Scientist: Our target is a bacterial anti-sigma factor antagonist. The site spans parts of its helices, strands and loops, and the binder is a nanobody.

Target sequence: MEISEEIKGPALVMTLAGRLDSNTAPLLETRLPSRIEGNPATVIDLSQVSYVSSAGLRILLKGAKVAKASGNRLALCGLAPSVREVFDISGFTAIFAIEPDLVSALAAVG

Starting nanobody: EVQLLESGGGEVQPGGSLRLSCAASGFTFPPDEMSWYRQAPGKQREWVSTIKVNGKAYYAESVKGRFTISRDNAKNTLYLQMSSLRAEDTAVYYCAARRYLTFGPGLAPADSIIYWGQGTLVTVKP

Computed backbone of the complex, before any changes:
Amino acid sequence: MEISEEIKGPALVMTLAGRLDSNTAPLLETRLPSRIEGNPATVIDLSQVSYVSSAGLRILLKGAKVAKASGNRLALCGLAPSVREVFDISGFTAIFAIEPDLVSALAAVG
Amino acid sequence: EVQLLESGGGEVQPGGSLRLSCAASGFTFPPDEMSWYRQAPGKQREWVSTIKVNGKAYYAESVKGRFTISRDNAKNTLYLQMSSLRAEDTAVYYCAARRYLTFGPGLAPADSIIYWGQGTLVTVKP
């Protein structure tokens, strides 16, 4: 899994590519909390993510908790249908602000 | 009715300083975030700085160390202290205020309203 970062105004865009599973989730875990704390808004772009495991969901949930504690905005975007289904079944769609694409997510977070 | 009114713009020499103010009215509670944006001629509007209601401040890299954002929640006023001004800082500066509307379960703000001021011009002389 690869992580790239780009500043778009007040938002940090973290683009993930590949699989977010137990082997790769630690890469996100070392970055995501500090990035959310350090920026007024963060967008996690999942459009290039083919698979999310329970370990991946736990790291995203940790990110949501950090965003709540800091008062900073967090959005996800670009969920593939198979990834969206995992979020739906797990109840995670109710936890996150989810937009269809990066443009919509950037508009939502500002 | 929410209104944001910027003031303090003007002409300044390179290396000089200016202080911008934005008077906010019509809020029952202090806005959750207040920000400065700027738009130079022919360019897209760009984010400059944000301050949260709790006072935590964030800056675009291009202004970090030169600009200081602050807010007075009792007066509902936002400030931007600008120093070491450069030609590239020439722009119309806009005040913005954000009010959070909804939160997801256990999540940070999921929806908000953003209000804009009319802008104040800052010109850094060549």

Colleague: All structures and binding effects here are computed estimates that experiments would have to confirm. Numbering runs sequentially along each chain, without an antibody scheme. Each variant mutates the template, meaning the best nanobody so far, and is compared with it.

Scientist: In CDR1, Glu33 forms a salt bridge with target Arg73. In CDR2, Tyr58 rests on target Gly38, Asn39 and Pro40 and hydrogen-bonds to target Asn72. After Glu33Gln + Tyr58Thr, does binding go down?

Colleague: Yes, predicted binding falls sharply, and no reliable pose emerges. Losing the charge, the ring or both could be responsible.

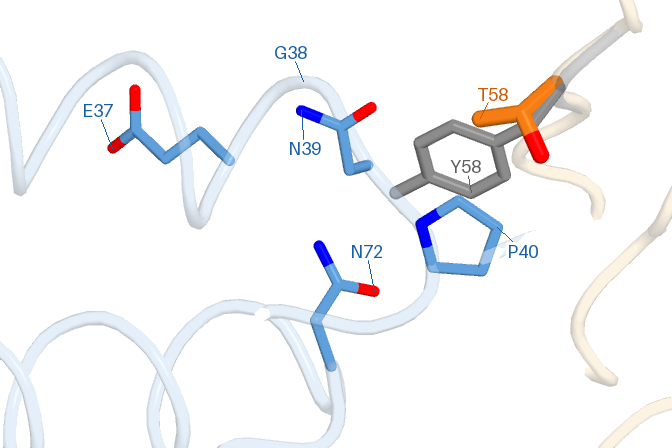
Tyr58Thr laid onto the earlier pose, with the old side chain gray, the new one orange, and target Gly38, Asn39, Pro40 and Asn72 blue. Only one of the repeated predictions is pictured each time, with dashes for its possible hydrogen bonds; the description keeps to bonds found in a majority of the models.

Scientist: Arg98 in CDR3 lies against target Arg73 despite their like charges. Would you expect Arg98Leu to destabilise the complex?

Colleague: Yes, it is likely much less stable, and the binder cannot be placed confidently. Removing the repulsion is apparently insufficient; leucine may suit this polar spot poorly.

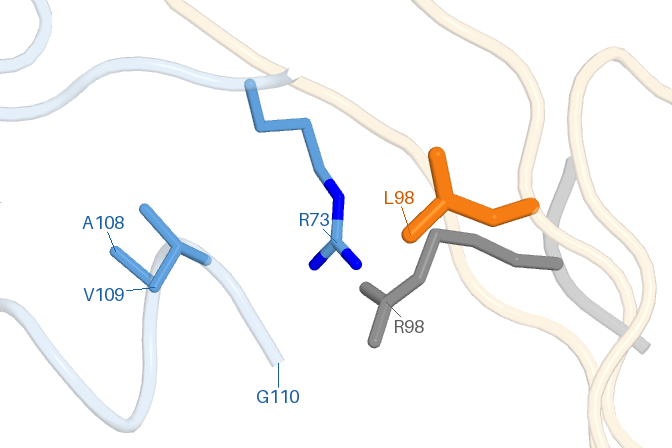
Arg98Leu with target Arg73, Ala108 and Val109.

Scientist: Pro109 in CDR3 only grazes target Gly71, Asn72 and Arg73. If the template acquires Pro109Gly, which way does binding move?

Colleague: Probably nowhere; the prediction is flat, so proline stays. Glycine skims target Arg73, Leu74 and Ala97, while framework Tyr37 gains a hydrogen bond to the backbone of target Gly110. Added flexibility may offset that gain.

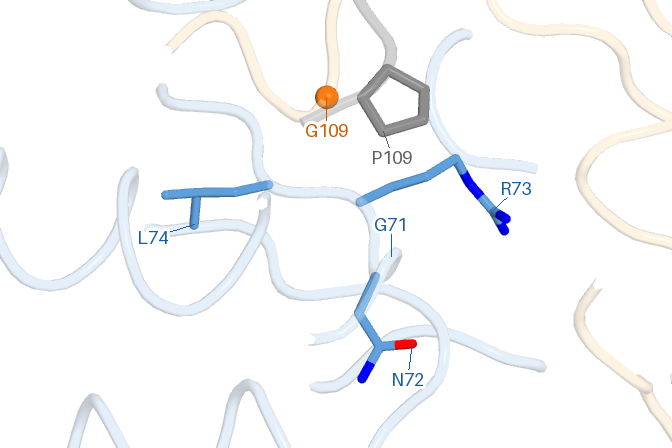
Pro109Gly with target Gly71, Asn72, Arg73 and Leu74.

Scientist: Binder Tyr58 covers the target's Pro40 loop, and Gly106 in CDR3 brushes target Ala64, Lys65 and Lys68. Does Tyr58Asn + Gly106Ala strengthen or weaken the complex?

Colleague: It is predicted to weaken it greatly, leaving the pose uncertain. Both variants lacking the ring fare badly, suggesting it matters, though neither isolates it.

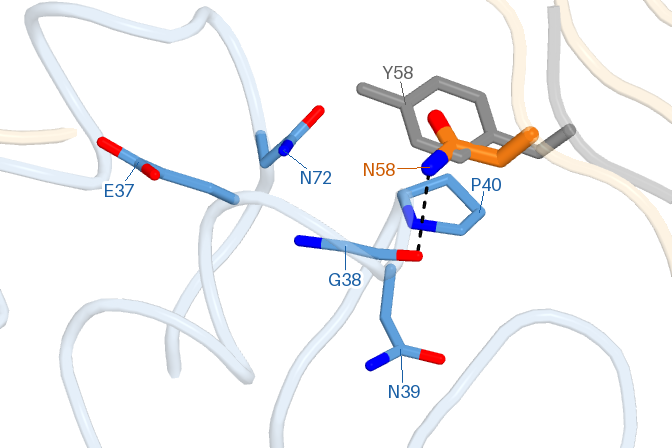
Tyr58Asn with target Gly38, Asn39, Pro40 and Asn72.

Scientist: Leu107 in CDR3 sits against target Ile95 and Phe96. Could Leu107Ser weaken the interaction?

Colleague: Unlikely; predicted binding stays similar, and the template is unchanged. Serine makes little contact, but binder Ala108 and Pro109 gain backbone hydrogen bonds with target Ile95 and Leu74 respectively, and the proline meets target Ala67. These may compensate for the lost hydrophobic packing.

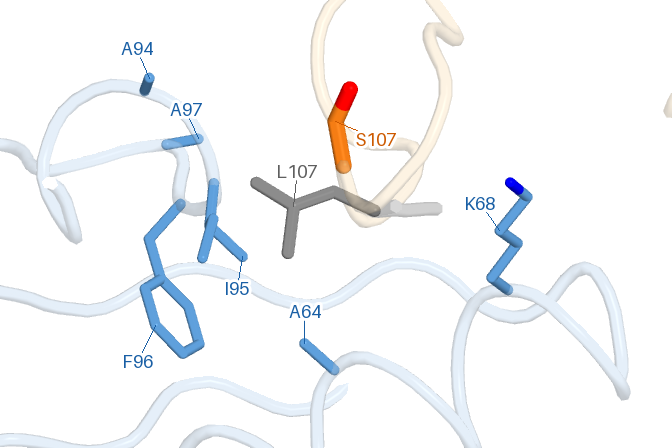
Leu107Ser with target Lys68, Ala94, Ile95 and Phe96.

Scientist: Binder Glu33 and Arg98 both contact target Arg73. After Glu33Gln + Arg98Asn, does binding drop?

Colleague: Yes, the computed drop is large, with no dependable pose. Neutral amides cannot replace the salt bridge, which may explain it, although either mutation could contribute.

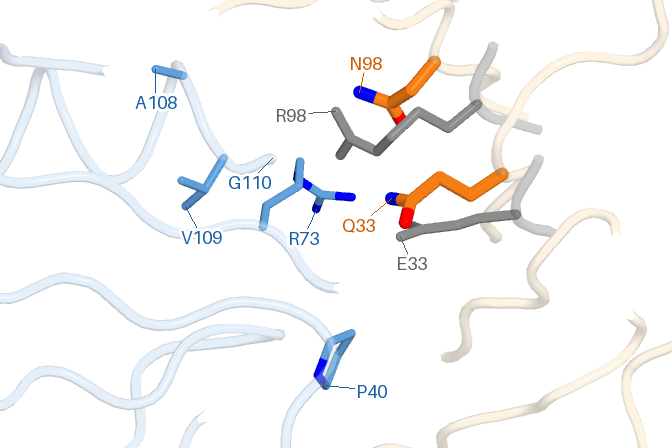
Glu33Gln + Arg98Asn with target Pro40, Arg73 and Val109.

Scientist: In CDR3, Gly104 just reaches target Ala94, while Leu107 contacts target Ile95 and Phe96. Would you expect Gly104Leu + Leu107Asp to destabilise the complex?

Colleague: Yes, it is predicted to be less stable, and its pose is unresolved. Since serine is tolerated at 107, losing leucine seems an insufficient explanation. A charge beside hydrophobic residues, or bulk at 104, may be the cost.

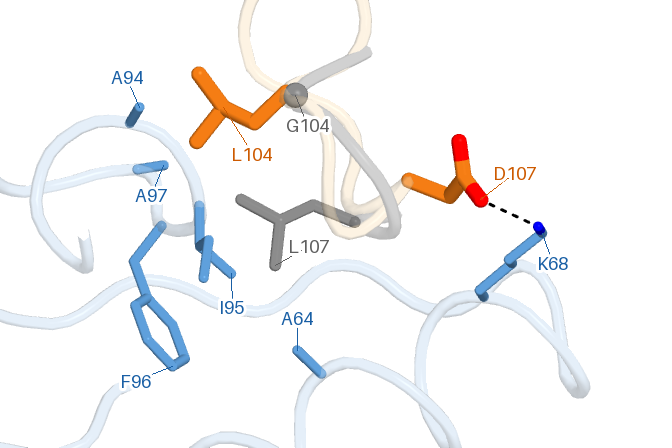
Gly104Leu + Leu107Asp with target Ala94, Ile95 and Phe96.

Scientist: Binder Tyr58 hydrogen-bonds to target Asn72, and Pro105 in CDR3 leans on target Ala94. If the template acquires Tyr58Phe + Pro105Ile, where does binding move?

Colleague: Upward, by the predictions, so this becomes the template. Phenylalanine keeps the packing against target Gly38, Asn39 and Pro40, while isoleucine hardly meets target Ala94. Binder positions 58 and 52 both lose hydrogen bonds to target Asn72, so those appear dispensable. The contacts don't explain the gain.

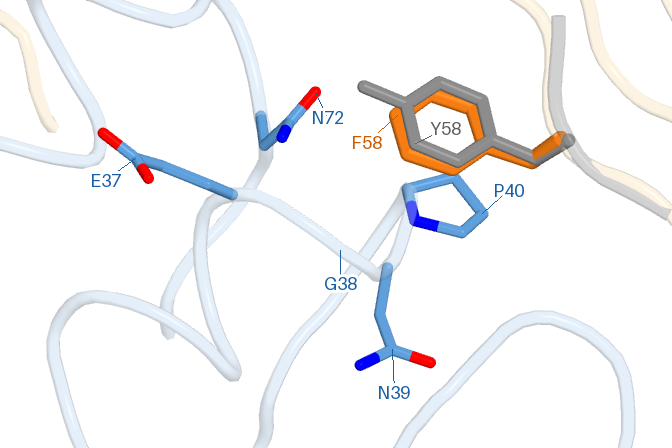
Tyr58Phe with target Gly38, Asn39, Pro40 and Asn72.

Scientist: Asp111 and Ile114 in CDR3 have no consistent target contact. Does Asp111Arg + Ile114Lys strengthen or weaken the complex?

Colleague: It strengthens the modelled complex, and both mutations are kept. The arginine has no stable partner here, and the lysine only brushes target Gly110. Added positive charge might complement target Glu99 and the C-terminus, but direct contacts offer little explanation.

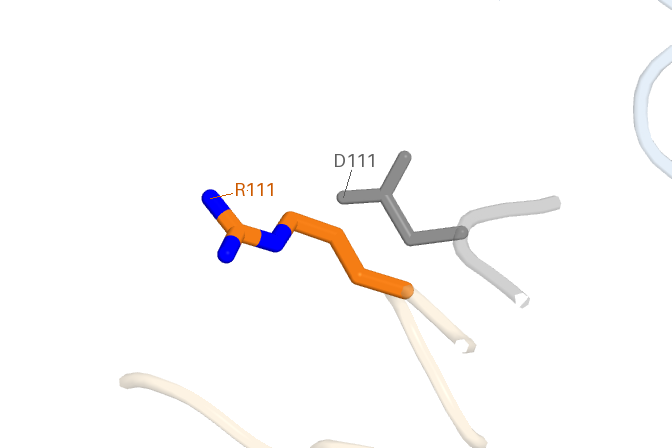
Asp111Arg, with no target residue close enough to be drawn.

Scientist: In CDR2, Lys52 lies along target Pro40, Gly71 and Asn72, hydrogen-bonding to the backbone of the first two. Binder Lys56 bonds to the backbone of target Glu37. Could Lys52Val + Lys56Arg weaken the interaction?

Colleague: Yes, severe weakening is predicted, without a trustworthy pose. Valine lacks lysine's reach and its donor group for backbone carbonyls, a plausible cause, though the arginine may share the blame.

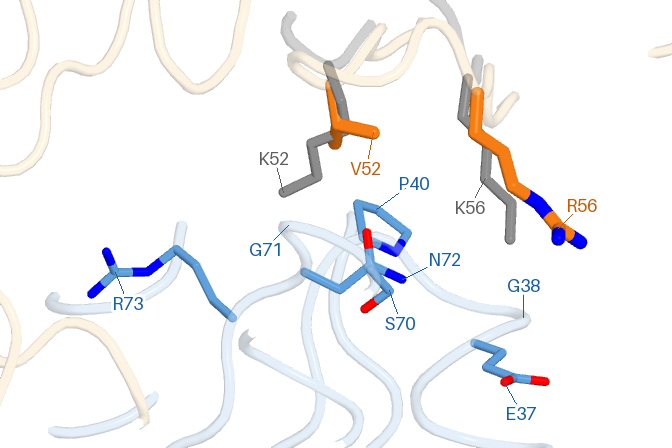
Lys52Val + Lys56Arg with target Glu37, Pro40, Gly71 and Asn72.

Scientist: Binder Phe58 covers the target's Pro40 loop, and binder Ile105 now rests on target Ile95. After the reversion Phe58Tyr + Ile105Pro, does binding go down?

Colleague: Yes, predicted binding declines, so the template stands. Tyrosine hydrogen-bonds to target Asn72 and the backbone of target Glu37, while proline has no lasting contact. The extra bonds may not repay burying a hydroxyl or losing isoleucine's packing.

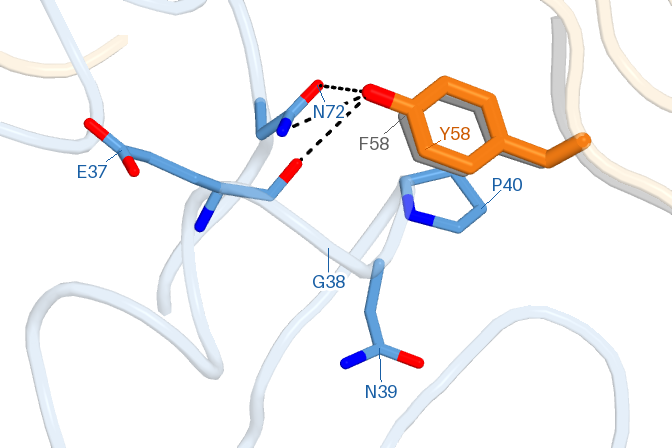
Phe58Tyr with target Glu37, Pro40 and Asn72.

Scientist: Binder Phe58 still sits on target Gly38, Asn39 and Pro40. Would you expect Phe58Trp to destabilise the complex?

Colleague: Yes, a large loss of stability is expected. Tryptophan and binder Lys114 gain hydrogen bonds to the backbones of target Gly38 and Gly110 respectively, but binder Trp47 and Thr50 lose their packing against target Pro40. The larger ring probably crowds its neighbours off that proline.

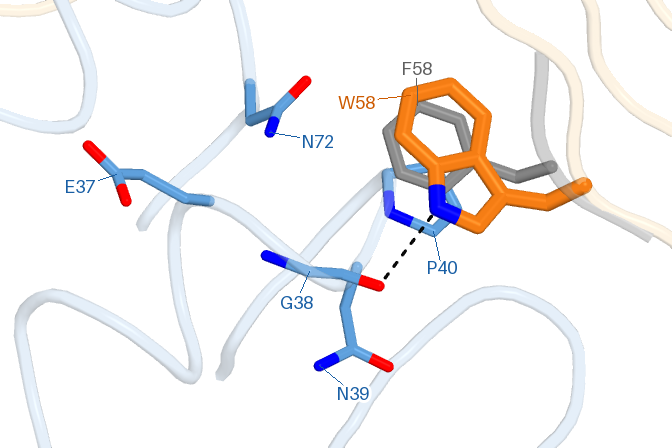
Phe58Trp with target Gly38, Asn39 and Pro40.

Scientist: Ala110 in CDR3 makes only glancing contact with target Ala97. If the template acquires Ala110Gly, which way does binding move?

Colleague: Upward in the predictions, and the glycine is carried forward. It touches the target only lightly, but binder Pro109 gains packing against target Lys68 and a backbone hydrogen bond with target Leu74. Removing the methyl group probably lets CDR3 settle against the target strand.

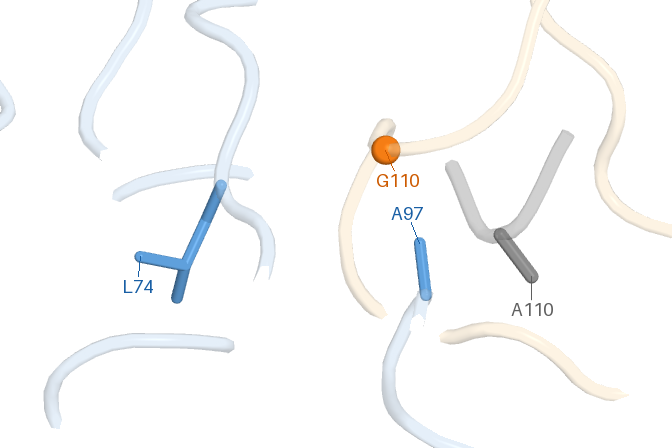
Ala110Gly, with the old binder laid onto the new pose beside target Leu74 and Ala97.

Scientist: Binder Arg98 now lies against target Arg73 and Val109 and hydrogen-bonds to the backbone of target Ala108 and Val109. Does Arg98Asp strengthen or weaken the complex?

Colleague: It is computed to strengthen it, giving a new template. Aspartate forms a salt bridge with target Arg73, and binder Ser112 gains a hydrogen bond to that arginine, although binder Lys114 now brings a like charge nearby. Attraction probably repays the lost contacts, as the neutral replacements on the starting template could not.

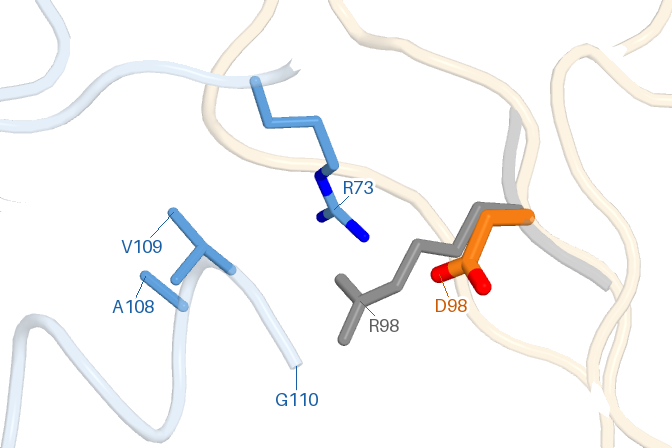
Arg98Asp with target Arg73, Ala108 and Val109.

Scientist: Tyr100 in CDR3 presses against target Arg73 and hydrogen-bonds to the backbone of target Gly71. Could Tyr100Phe weaken the interaction?

Colleague: Unlikely; it is expected to stay similar, so tyrosine remains. The hydrogen bond goes, but the ring contact persists. Around target Arg73, binder Asp98 gains packing, binder Pro109 loses it, and binder Lys52 comes close. The hydroxyl seems to add little overall.

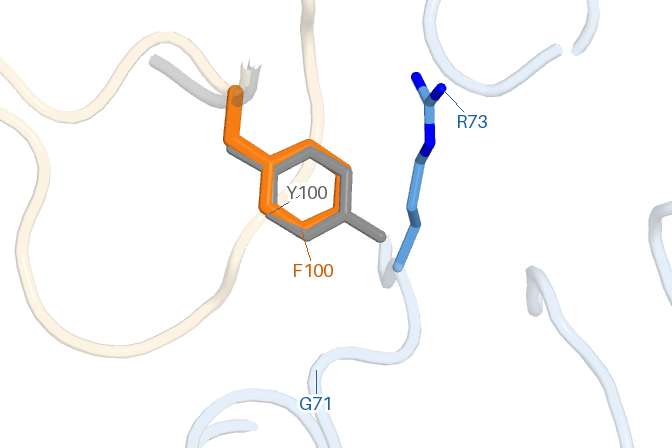
Tyr100Phe with target Gly71 and Arg73.

Scientist: Ser112 in CDR3 hydrogen-bonds to target Arg73. After Ser112Gln, does binding fall?

Colleague: Yes, predicted binding falls steeply. Glutamine keeps that bond and adds one to the backbone of target Ala108, but binder Asp98 loses its salt bridge. Binder Pro109 and Arg111 also lose packing against target Lys68 and Ala97 respectively. The longer side chain probably displaces the loop.

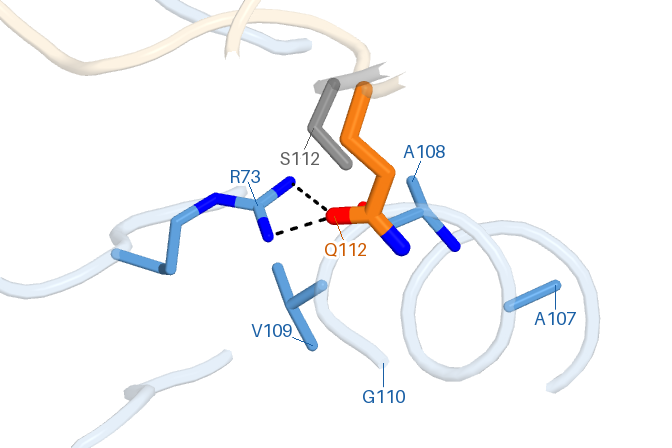
Ser112Gln with target Arg73, Ala108 and Val109.

Scientist: Which design is best overall?

Colleague: The one carrying Tyr58Phe + Arg98Asp + Pro105Ile + Ala110Gly + Asp111Arg + Ile114Lys. It is predicted to bind far better than the start, with a confidently modelled interface in which binder Arg111 also forms a salt bridge with target Glu99.

Final nanobody: EVQLLESGGGEVQPGGSLRLSCAASGFTFPPDEMSWYRQAPGKQREWVSTIKVNGKAFYAESVKGRFTISRDNAKNTLYLQMSSLRAEDTAVYYCAADRYLTFGIGLAPGRSIKYWGQGTLVTVKP

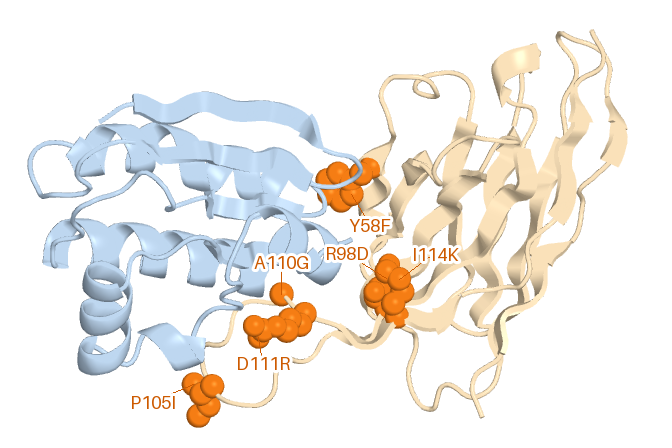
The final complex, with the target pale blue, the binder pale orange and side chains that differ from the start as orange spheres.

Scientist: What does this target want from a binder?

Colleague: The predictions favor surrounding target Arg73 with acids at binder positions 33 and 98, an aromatic ring at 100 and a small polar serine at 112. Around target Pro40, they favor binder Phe58 alongside Trp47 and Thr50, with binder Lys52 and Lys56 reaching the target backbone. In CDR3, glycine at 110 appears to help Pro109 pair with target Leu74. Isoleucine at 105 and positive residues at 111 and 114 are favored too, though only as parts of paired mutations.

They argue against tryptophan at 58, leucine at 98 and glutamine at 112. Less directly, they discourage neutralising 33, shortening 52, removing the ring at 58, or combining bulk at 104 with an acid at 107. An added hydrogen bond appears to be a poor trade here when it costs neighbouring packing or a salt bridge.